Antibody design against ribosomal protein L22

The target is 50S ribosomal protein L22, a component of the large ribosomal subunit, from a candidate-phylum bacterium. Its site spans helical residues around R19 to L24 and E30 to Q38, with neighboring loops that include T27, L39 and K69.

Target sequence: MESFAYQKYLRISSKKLVRLVSPLRGTSVEEALAAMQQLPSPHTNLVAKAIKSAYANLKVKKEEDISEKDAIIKSVIVEQSFRLKRLNPRARGRRDIIHRRFSHLKCVVTDEVSSNR

Starting antibody Fv: VH: DVQLQESGPSLVKPSQTLSLTCSVTGDSVEPKIYSWIRKFPGNRLEYMGFVFNKEYNYYNPSLKSRISITRDTSKNQYYLDLNSVTTEDTATYYCANAGNDYWGQGTLVTVSA VL: DIVLTQSPATLSVTPGNSVSLSCRASQSIGDYLHWYQQKSHESPRLLIKYGWMLESGIPSRFSGSGSGTDFTLSINSVETEDFGMYFCQQTNSSPPTFGGGTKLEIK

In silico complex, binder last:
């Protein structure tokens, strides 16, 4: 049985986000959360939130309390979102344009251990 | 429960590579992320790093390029290599899971001529 | 690197009395502070995560408080098994760092 959660509009490029989250595949929720706490990145808290949400959703779907040690991250999917142009209000009487990159993160958790990979 | 055991030489000469193994036994669903921590004489602890997979590791910047942490998942073993050691690397070396709730017994490594 | 300063360095207490151990960070670390106990000839044992969350199997006489830069580990009614070293660790910023420890000893 599996469940998922999204974190959308993360202010980070998809390439950087993939580097941050790709090692989490196949780890338990407990391990992934612990690793995110030891990696001081401005986005680790949002990644942890996605994991916690997916795990909570799995518990609801199973209607039972499953340990974080027994819940496995099946996949972490990064999608490139749009780029926003923003006016920089710093300069008086002048405006700058800043590109802002956004990504979406989908975290899928399962109670079934994969033996492949 | 998970049990961790460090093994390797207790004495290493300066300029050599310190190599340690963490052997993991226990539950059928085993933790996959393990860290190395060392305790110097005088009770100073230093977090050394952990391994995600072959392509991604975290290493304490103070250890720069001297450190390598690898794993053999078929043996449930995790390896620490520390190159070009000096007497300042004399410490008790521990392995622990990422959550730091399971620790090995520790192994004292002395670096001495 | 974030420096964690633990005080006092040594704390002598009669069993049955209560104590508080201090850990101060050189800059704000939110609540990303964890407490460990290490008895002689043993490995460190995780007591408290995130400043206040008591780990499973740890007696309720242990508690943690604080956030930002100032953190406290409290032990109500110290027992003889509680003597040993106590370390704090921060995981807010790379690298994770530990305090220098407080030795809790019998008075």
């Amino acid at each position: 049985m599996e469940s998922f959660a999204y974190q959308k509009y993360l202010r980070i490029s998809s390439k950087k986000l993939v580097r941050l989250v790709s090692p989490l595949r196949g780890t338990s929720v407990e391990e992934a959360l612990a690793a995110m706490q030891q990696l001081p990145s401005p986005h680790t808290n949002l990644v942890a939130k996605a994991i916690k949400s997916a795990y909570a959703n799995l518990k609801v779907k199973k209607e039972e309390d499953i340990s974080e040690k027994d819940a496995i991250i099946k996949s972490v999917i990064v999608e490139q979102s749009f780029r926003l142009k923003r006016l920089n209000p710093r300069a008086r009487g002048r405006r700058d344009i800043i590109h802002r990159r956004f990504s979406h993160l989908k975290c899928v958790v399962t109670d079934e251990v994969s033996s492949n990979r | 429960d998970v049990q961790l055991q460090e093994s390797g030489p207790s004495l290493v000469k300066p300029s050599q590579t310190l190599s340690l193994t963490c052997s993991v036994t226990g539950d059928s669903v085993e933790p996959k992320i393990y860290s190395w921590i060392r305790k110097f004489p005088g009770n100073r602890l230093e977090y050394m790093g952990f391994v995600f997979n072959k392509e991604y590791n975290y290493y304490n910047p103070s250890l720069k390029s001297r450190i390598s942490i690898t794993r053999d998942t078929s043996k449930n073993q995790y390896y620490l290599d520390l190159n070009s050691v000096t007497t300042e690397d004399t410490a008790t070396y521990y392995c622990a899971n990422a959550g730091n709730d399971y620790w090995g017994q520790g192994t004292l490594v002395t670096v001495s001529a | 690197d974030i420096v964690l300063t633990q005080s006092p360095a040594t704390l002598s207490v009669t069993p049955g009395n209560s104590v508080s151990l201090s850990c101060r960070a050189s800059q704000s670390i939110g609540d990303y502070l964890h407490w460990y106990q290490q008895k002689s000839h043993e490995s460190p044992r995780l007591l408290i995560k995130y400043g206040w969350m008591l780990e499973s199997g740890i007696p309720s006489r242990f508690s943690g408080s604080g956030s930002g830069t100032d953190f406290t580990l409290s032990i109500n009614s110290v027992e003889t098994e509680d003597f040993g070293m106590y370390f704090c660790q921060q995981t807010n910023s790379s690298p994770p760092t530990f305090g220098g420890g407080t030795k809790l000893e019998i008075k």

All structures here are modeled, so every effect on binding is a prediction, not a measurement. Numbering is sequential along each chain. Antibody residues are marked heavy or light, and unmarked ones are the target's. Each trial is compared with the baseline, the best design so far.

Trial 1 makes heavy I33R in CDR-H1, where the isoleucine has a backbone hydrogen bond with E31. Predicted affinity falls. The variant has no reliable pose, so the cause is unclear, but a nearby glutamate is evidently not enough to reward arginine.

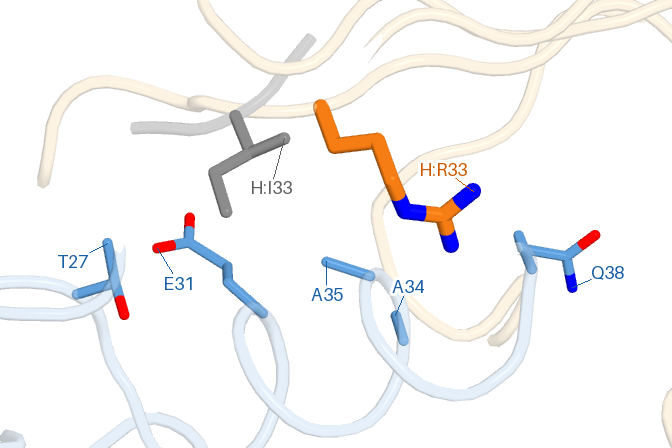
Heavy I33R beside T27, E31, A34, A35 and Q38, with the old side chain gray, the new one orange and target residues blue. Here and below, any dashes link polar atoms that lie close in one sampled model; only those that persist from model to model count as bonds in the text.

Trial 2 makes light S93E/S94Y in CDR-L3, where neither serine consistently touches the target. The pair is disfavored by the calculation. The complex is too uncertain to show whether added charge or added bulk is responsible.

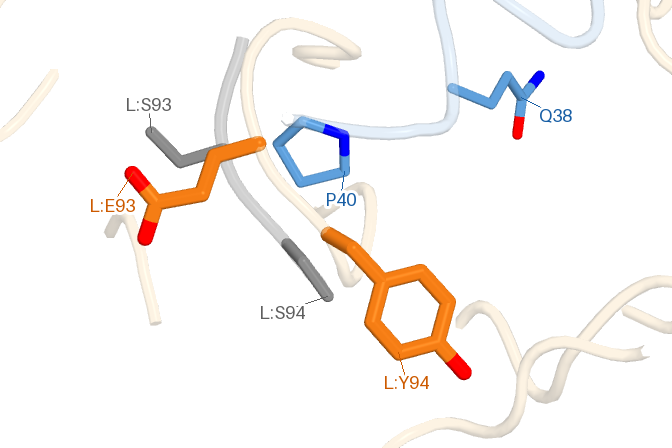
Light S93E/S94Y near Q38 and P40, with the variant overlaid on the earlier pose.

Trial 3 makes heavy F52L/E55D in CDR-H2. The phenylalanine lies against P23, A35, M36 and L39, while the glutamate has no lasting contact. The predicted effect is positive, and both replacements enter the baseline. Heavy L52 keeps P23, heavy D55 forms a salt bridge with R19, and heavy F50 and A98 reach A35 and E31, respectively. Smaller side chains may let the loop seat better, though neither replacement is tested alone.

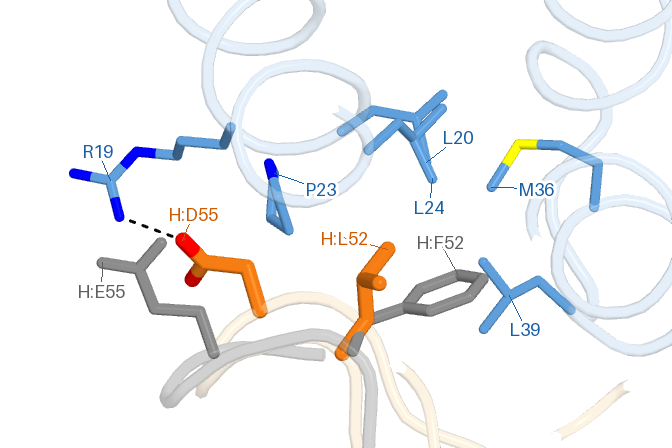
Heavy F52L/E55D among R19, L20, P23, L24, M36 and L39, with the old binder overlaid on the new pose.

Trial 4 makes heavy P31L/Y56D. The CDR-H1 proline only grazes E31, while the CDR-H2 tyrosine rests on R19, L20 and S41 and hydrogen-bonds to the K16 backbone. Predicted affinity falls sharply, and no dependable pose emerges. Losing the ring's packing or the proline's rigidity could each be costly.

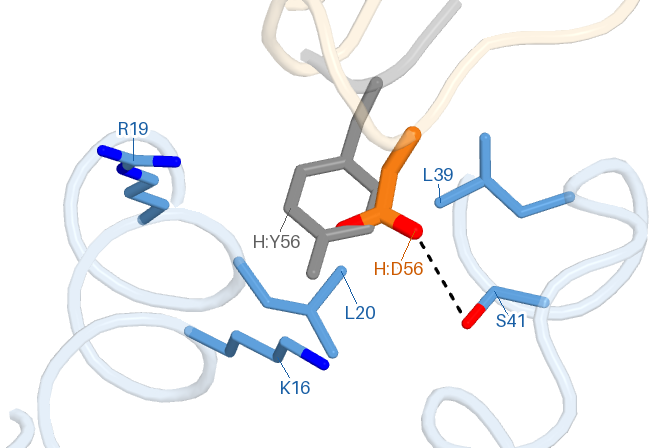
Heavy Y56D near K16, R19, L20, L39 and S41.

Trial 5 makes heavy P31D, changing only that proline at the edge of E31. This is predicted to be strongly deleterious. With no settled pose, the reason is a guess: proline may hold the loop in shape, and aspartate may also repel E31.

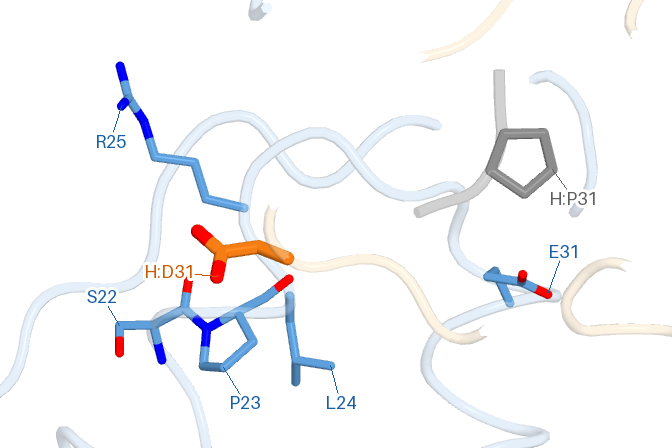
Heavy P31D near S22, P23, L24, R25 and E31, with the variant overlaid on the earlier pose.

Trial 6 makes heavy K32R/D101P. The lysine brushes G26, T27 and E31, and the CDR-H3 aspartate forms a salt bridge with K69 while lying near the like-charged E30. The variant underperforms in silico. Heavy R32 remains peripheral and heavy P101 makes no stable contact. Light N92 and S94 gain hydrogen bonds to Q37 and Q38, but light Y32 leaves Q37. The lost salt bridge may outweigh the relief of repulsion, though the replacements are not separated.

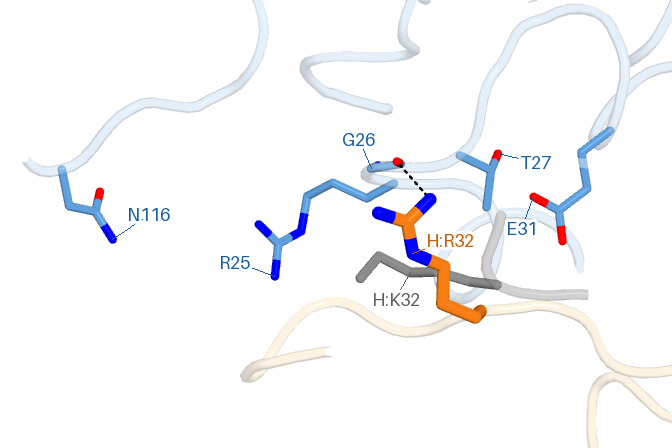
Heavy K32R near R25, G26, T27, E31 and N116.

Trial 7 makes light N92T, at a CDR-L3 residue in faint contact with Q37. It is predicted to be neutral, and the baseline stays. The threonine does not engage the target, and light T91 loses a backbone hydrogen bond with Q37, suggesting that these contacts contribute little here.

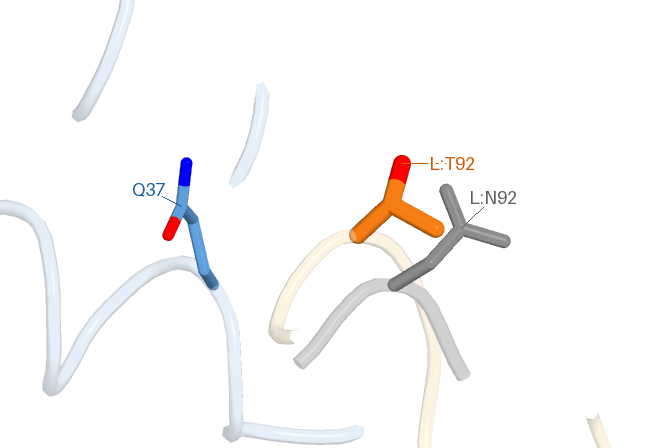
Light N92T beside Q37.

Trial 8 makes light Y32D in CDR-L1, where the ring leans on Q37. Predicted affinity rises, and the replacement is carried forward. The aspartate hardly reaches Q37, but the pose shifts. Heavy K32 gains a backbone hydrogen bond with E31, and heavy Y56 meets P23 and bonds to the L20 backbone. The links from heavy N53 and D55 to R19 are lost, as is heavy I33's contact with A35. Removing bulk may allow a better overall fit, since the local contact does not explain the gain.

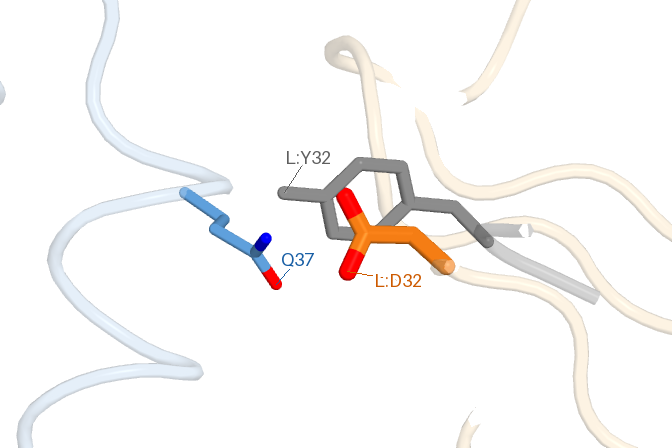
Light Y32D beside Q37.

Trial 9 makes heavy Y58R in CDR-H2, replacing a ring that sits against Q38 and L39. The predicted effect is strongly negative. The pose cannot be trusted, but a flexible, charged side chain is plausibly a poor cover for this uncharged patch.

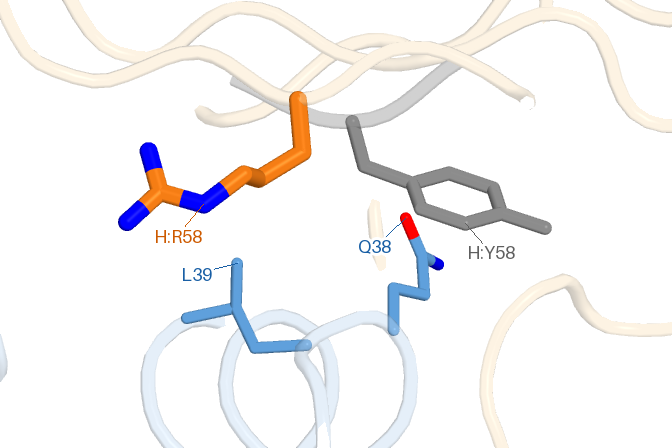
Heavy Y58R beside Q38 and L39.

Trial 10 makes heavy Y56G/G99Y. The tyrosine now covers L20, P23, L24 and L39 and bonds to the L20 backbone, while the CDR-H3 glycine just skims E30. The calculation heavily disfavors the pair and yields no credible pose. Uncovering the hydrophobic patch, crowding CDR-H3, or both may be responsible.

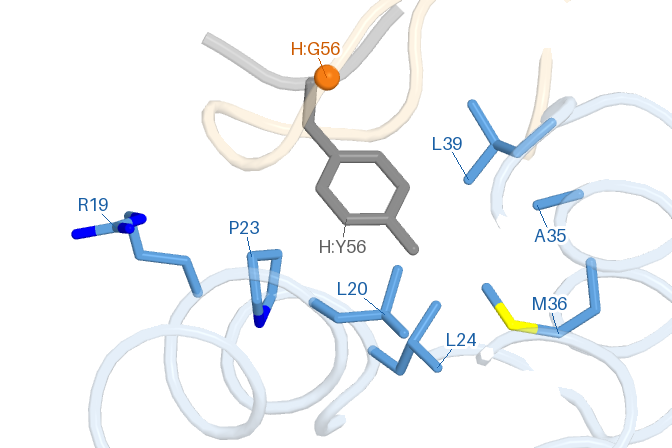
Heavy Y56G near R19, L20, P23, L24, A35, M36 and L39, with the variant overlaid on the earlier pose.

Trial 11 combines heavy I33W with light M53T. The isoleucine touches T27 and E31 and has its backbone bond with E31, while the CDR-L2 methionine has no regular contact. The variant outperforms in silico, and both replacements join the baseline. Heavy W33 retains those contacts and adds P23, L24 and A35, while light T53 stays off the target. The pose moves again: heavy P31 reaches T27 and heavy L52 reaches L20, while heavy K32 and Y56 give up the bonds gained in trial 8. The broad indole filling a largely nonpolar surface is the likelier cause, though it is not isolated.

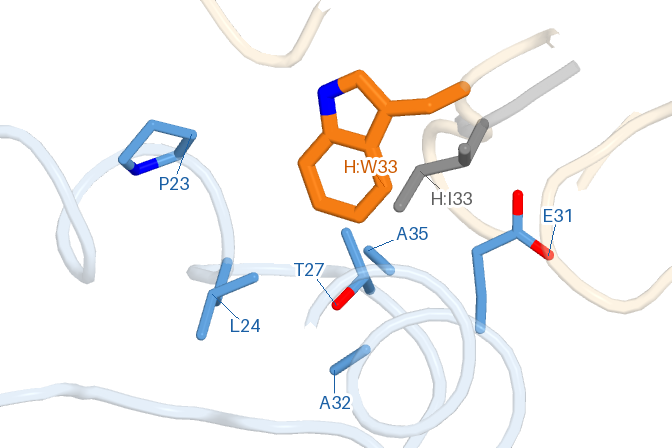
Heavy I33W among P23, L24, T27, E31, A32 and A35.

Trial 12 makes light T91M in CDR-L3, where the threonine touches and hydrogen-bonds to Q37. Predicted affinity falls. The methionine lies against A34 and Q38 instead, and light S94 and P96 also engage Q38. The extra packing apparently does not repay the lost polar contact.

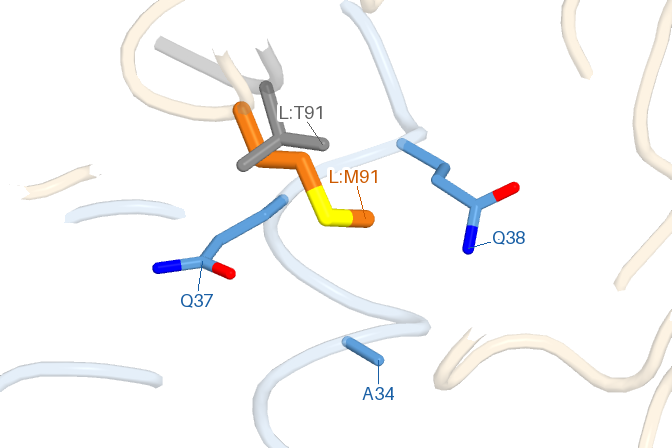
Light T91M near A34, Q37 and Q38.

Trial 13 makes heavy P31R/Y58R. In this baseline the proline rests on G26 and T27, and the tyrosine on P40. The pair underperforms badly in silico. Heavy R31 only brushes R25, T27 and E31, heavy R58 lies on L39, and heavy Y56 loses S41. Both rings seem to fit better than arginine.

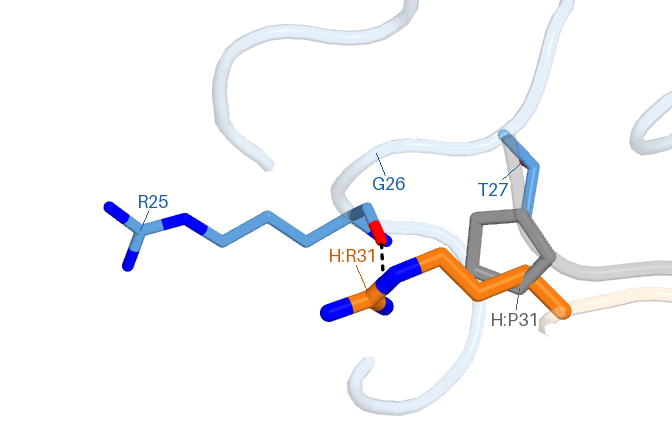
Heavy P31R near R25, G26 and T27.

Trial 14 makes heavy P31R alone, again replacing the proline against G26 and T27. The predicted effect is negative, though milder than in trial 13, which suggests that heavy Y58R adds to the loss there. The arginine bonds to the R25 backbone, but heavy N97 and A98 lose their hydrogen bonds with E31, and heavy A98 leaves A35. Proline may help position the neighboring loops.

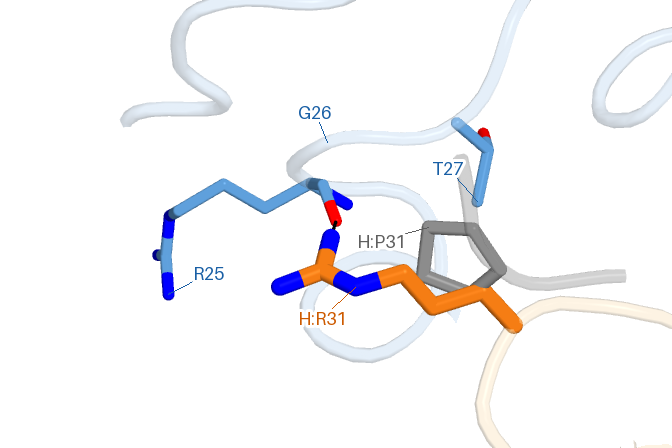
Heavy P31R on its own, near R25, G26 and T27.

Trial 15 makes heavy N53S/Y58R. The CDR-H2 asparagine hydrogen-bonds to the R19 backbone, and the tyrosine touches P40. Predicted affinity drops steeply, leaving no interpretable pose. Heavy Y58R could account for this, given trial 9, so the serine's effect is unknown.

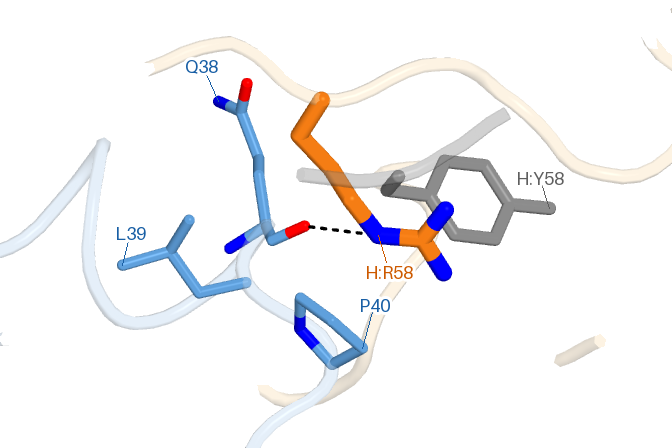
Heavy Y58R near Q38, L39 and P40.

Trial 16 makes heavy F50Y/G99S. The CDR-H2 phenylalanine covers A35, Q38 and L39, and the glycine has a backbone bond with E31. The combination is predicted to be deleterious. Heavy Y50 keeps the same partners, and heavy S99 adds contact with E30 and further bonding to E31. However, CDR-H1 rearranges: heavy K32 bonds to the P23 and R25 backbones, heavy P31 leaves T27, and heavy W33 loses its bond with E31. Either enlarged side chain may disturb a close fit.

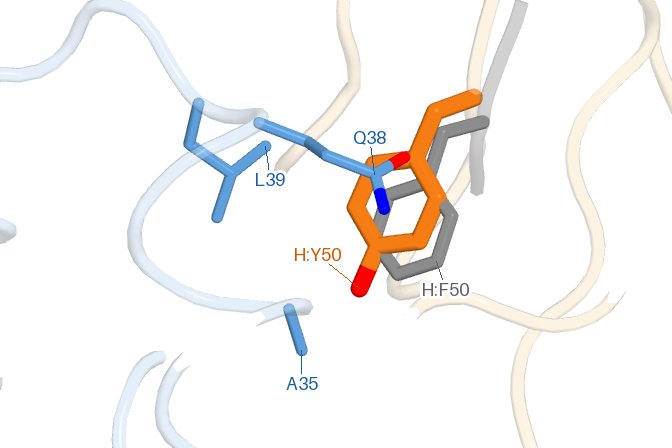
Heavy F50Y beside A35, Q38 and L39.

The best design comes from trial 11 and carries heavy I33W/F52L/E55D and light Y32D/M53T. Its predicted affinity is far above that of the start, and its interface is modeled with confidence.

Final sequence: VH: DVQLQESGPSLVKPSQTLSLTCSVTGDSVEPKWYSWIRKFPGNRLEYMGFVLNKDYNYYNPSLKSRISITRDTSKNQYYLDLNSVTTEDTATYYCANAGNDYWGQGTLVTVSA VL: DIVLTQSPATLSVTPGNSVSLSCRASQSIGDDLHWYQQKSHESPRLLIKYGWTLESGIPSRFSGSGSGTDFTLSINSVETEDFGMYFCQQTNSSPPTFGGGTKLEIK

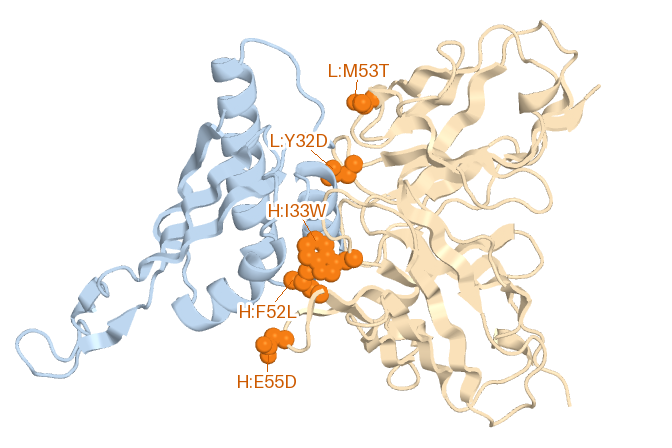
The final complex, with the target pale blue, the binder pale orange and side chains that differ from the start as orange spheres.

The predictions favor hydrophobic coverage of L20, P23, L24, A35, L39 and P40, supplied by aromatic heavy W33, F50, Y56 and Y58 and the smaller heavy L52. They also favor proline at heavy 31, against G26 and T27.

Polar contacts surround this core in the final model. E31 takes hydrogen bonds from heavy W33, N97, A98 and G99, mostly through backbone, and Q38 from heavy Y47 and A98. Q37 suits short polar partners, light D32 and T91. R19 pairs with heavy N53 and D55, K69 with heavy D101 and light E55, and E30 with light K49.

The calculations argue against arginine at heavy 31, 33 or 58, aspartate at heavy 31, and methionine at light 91. Removing heavy Y56 or D101 and enlarging heavy G99 also look risky, although those replacements appear only in pairs.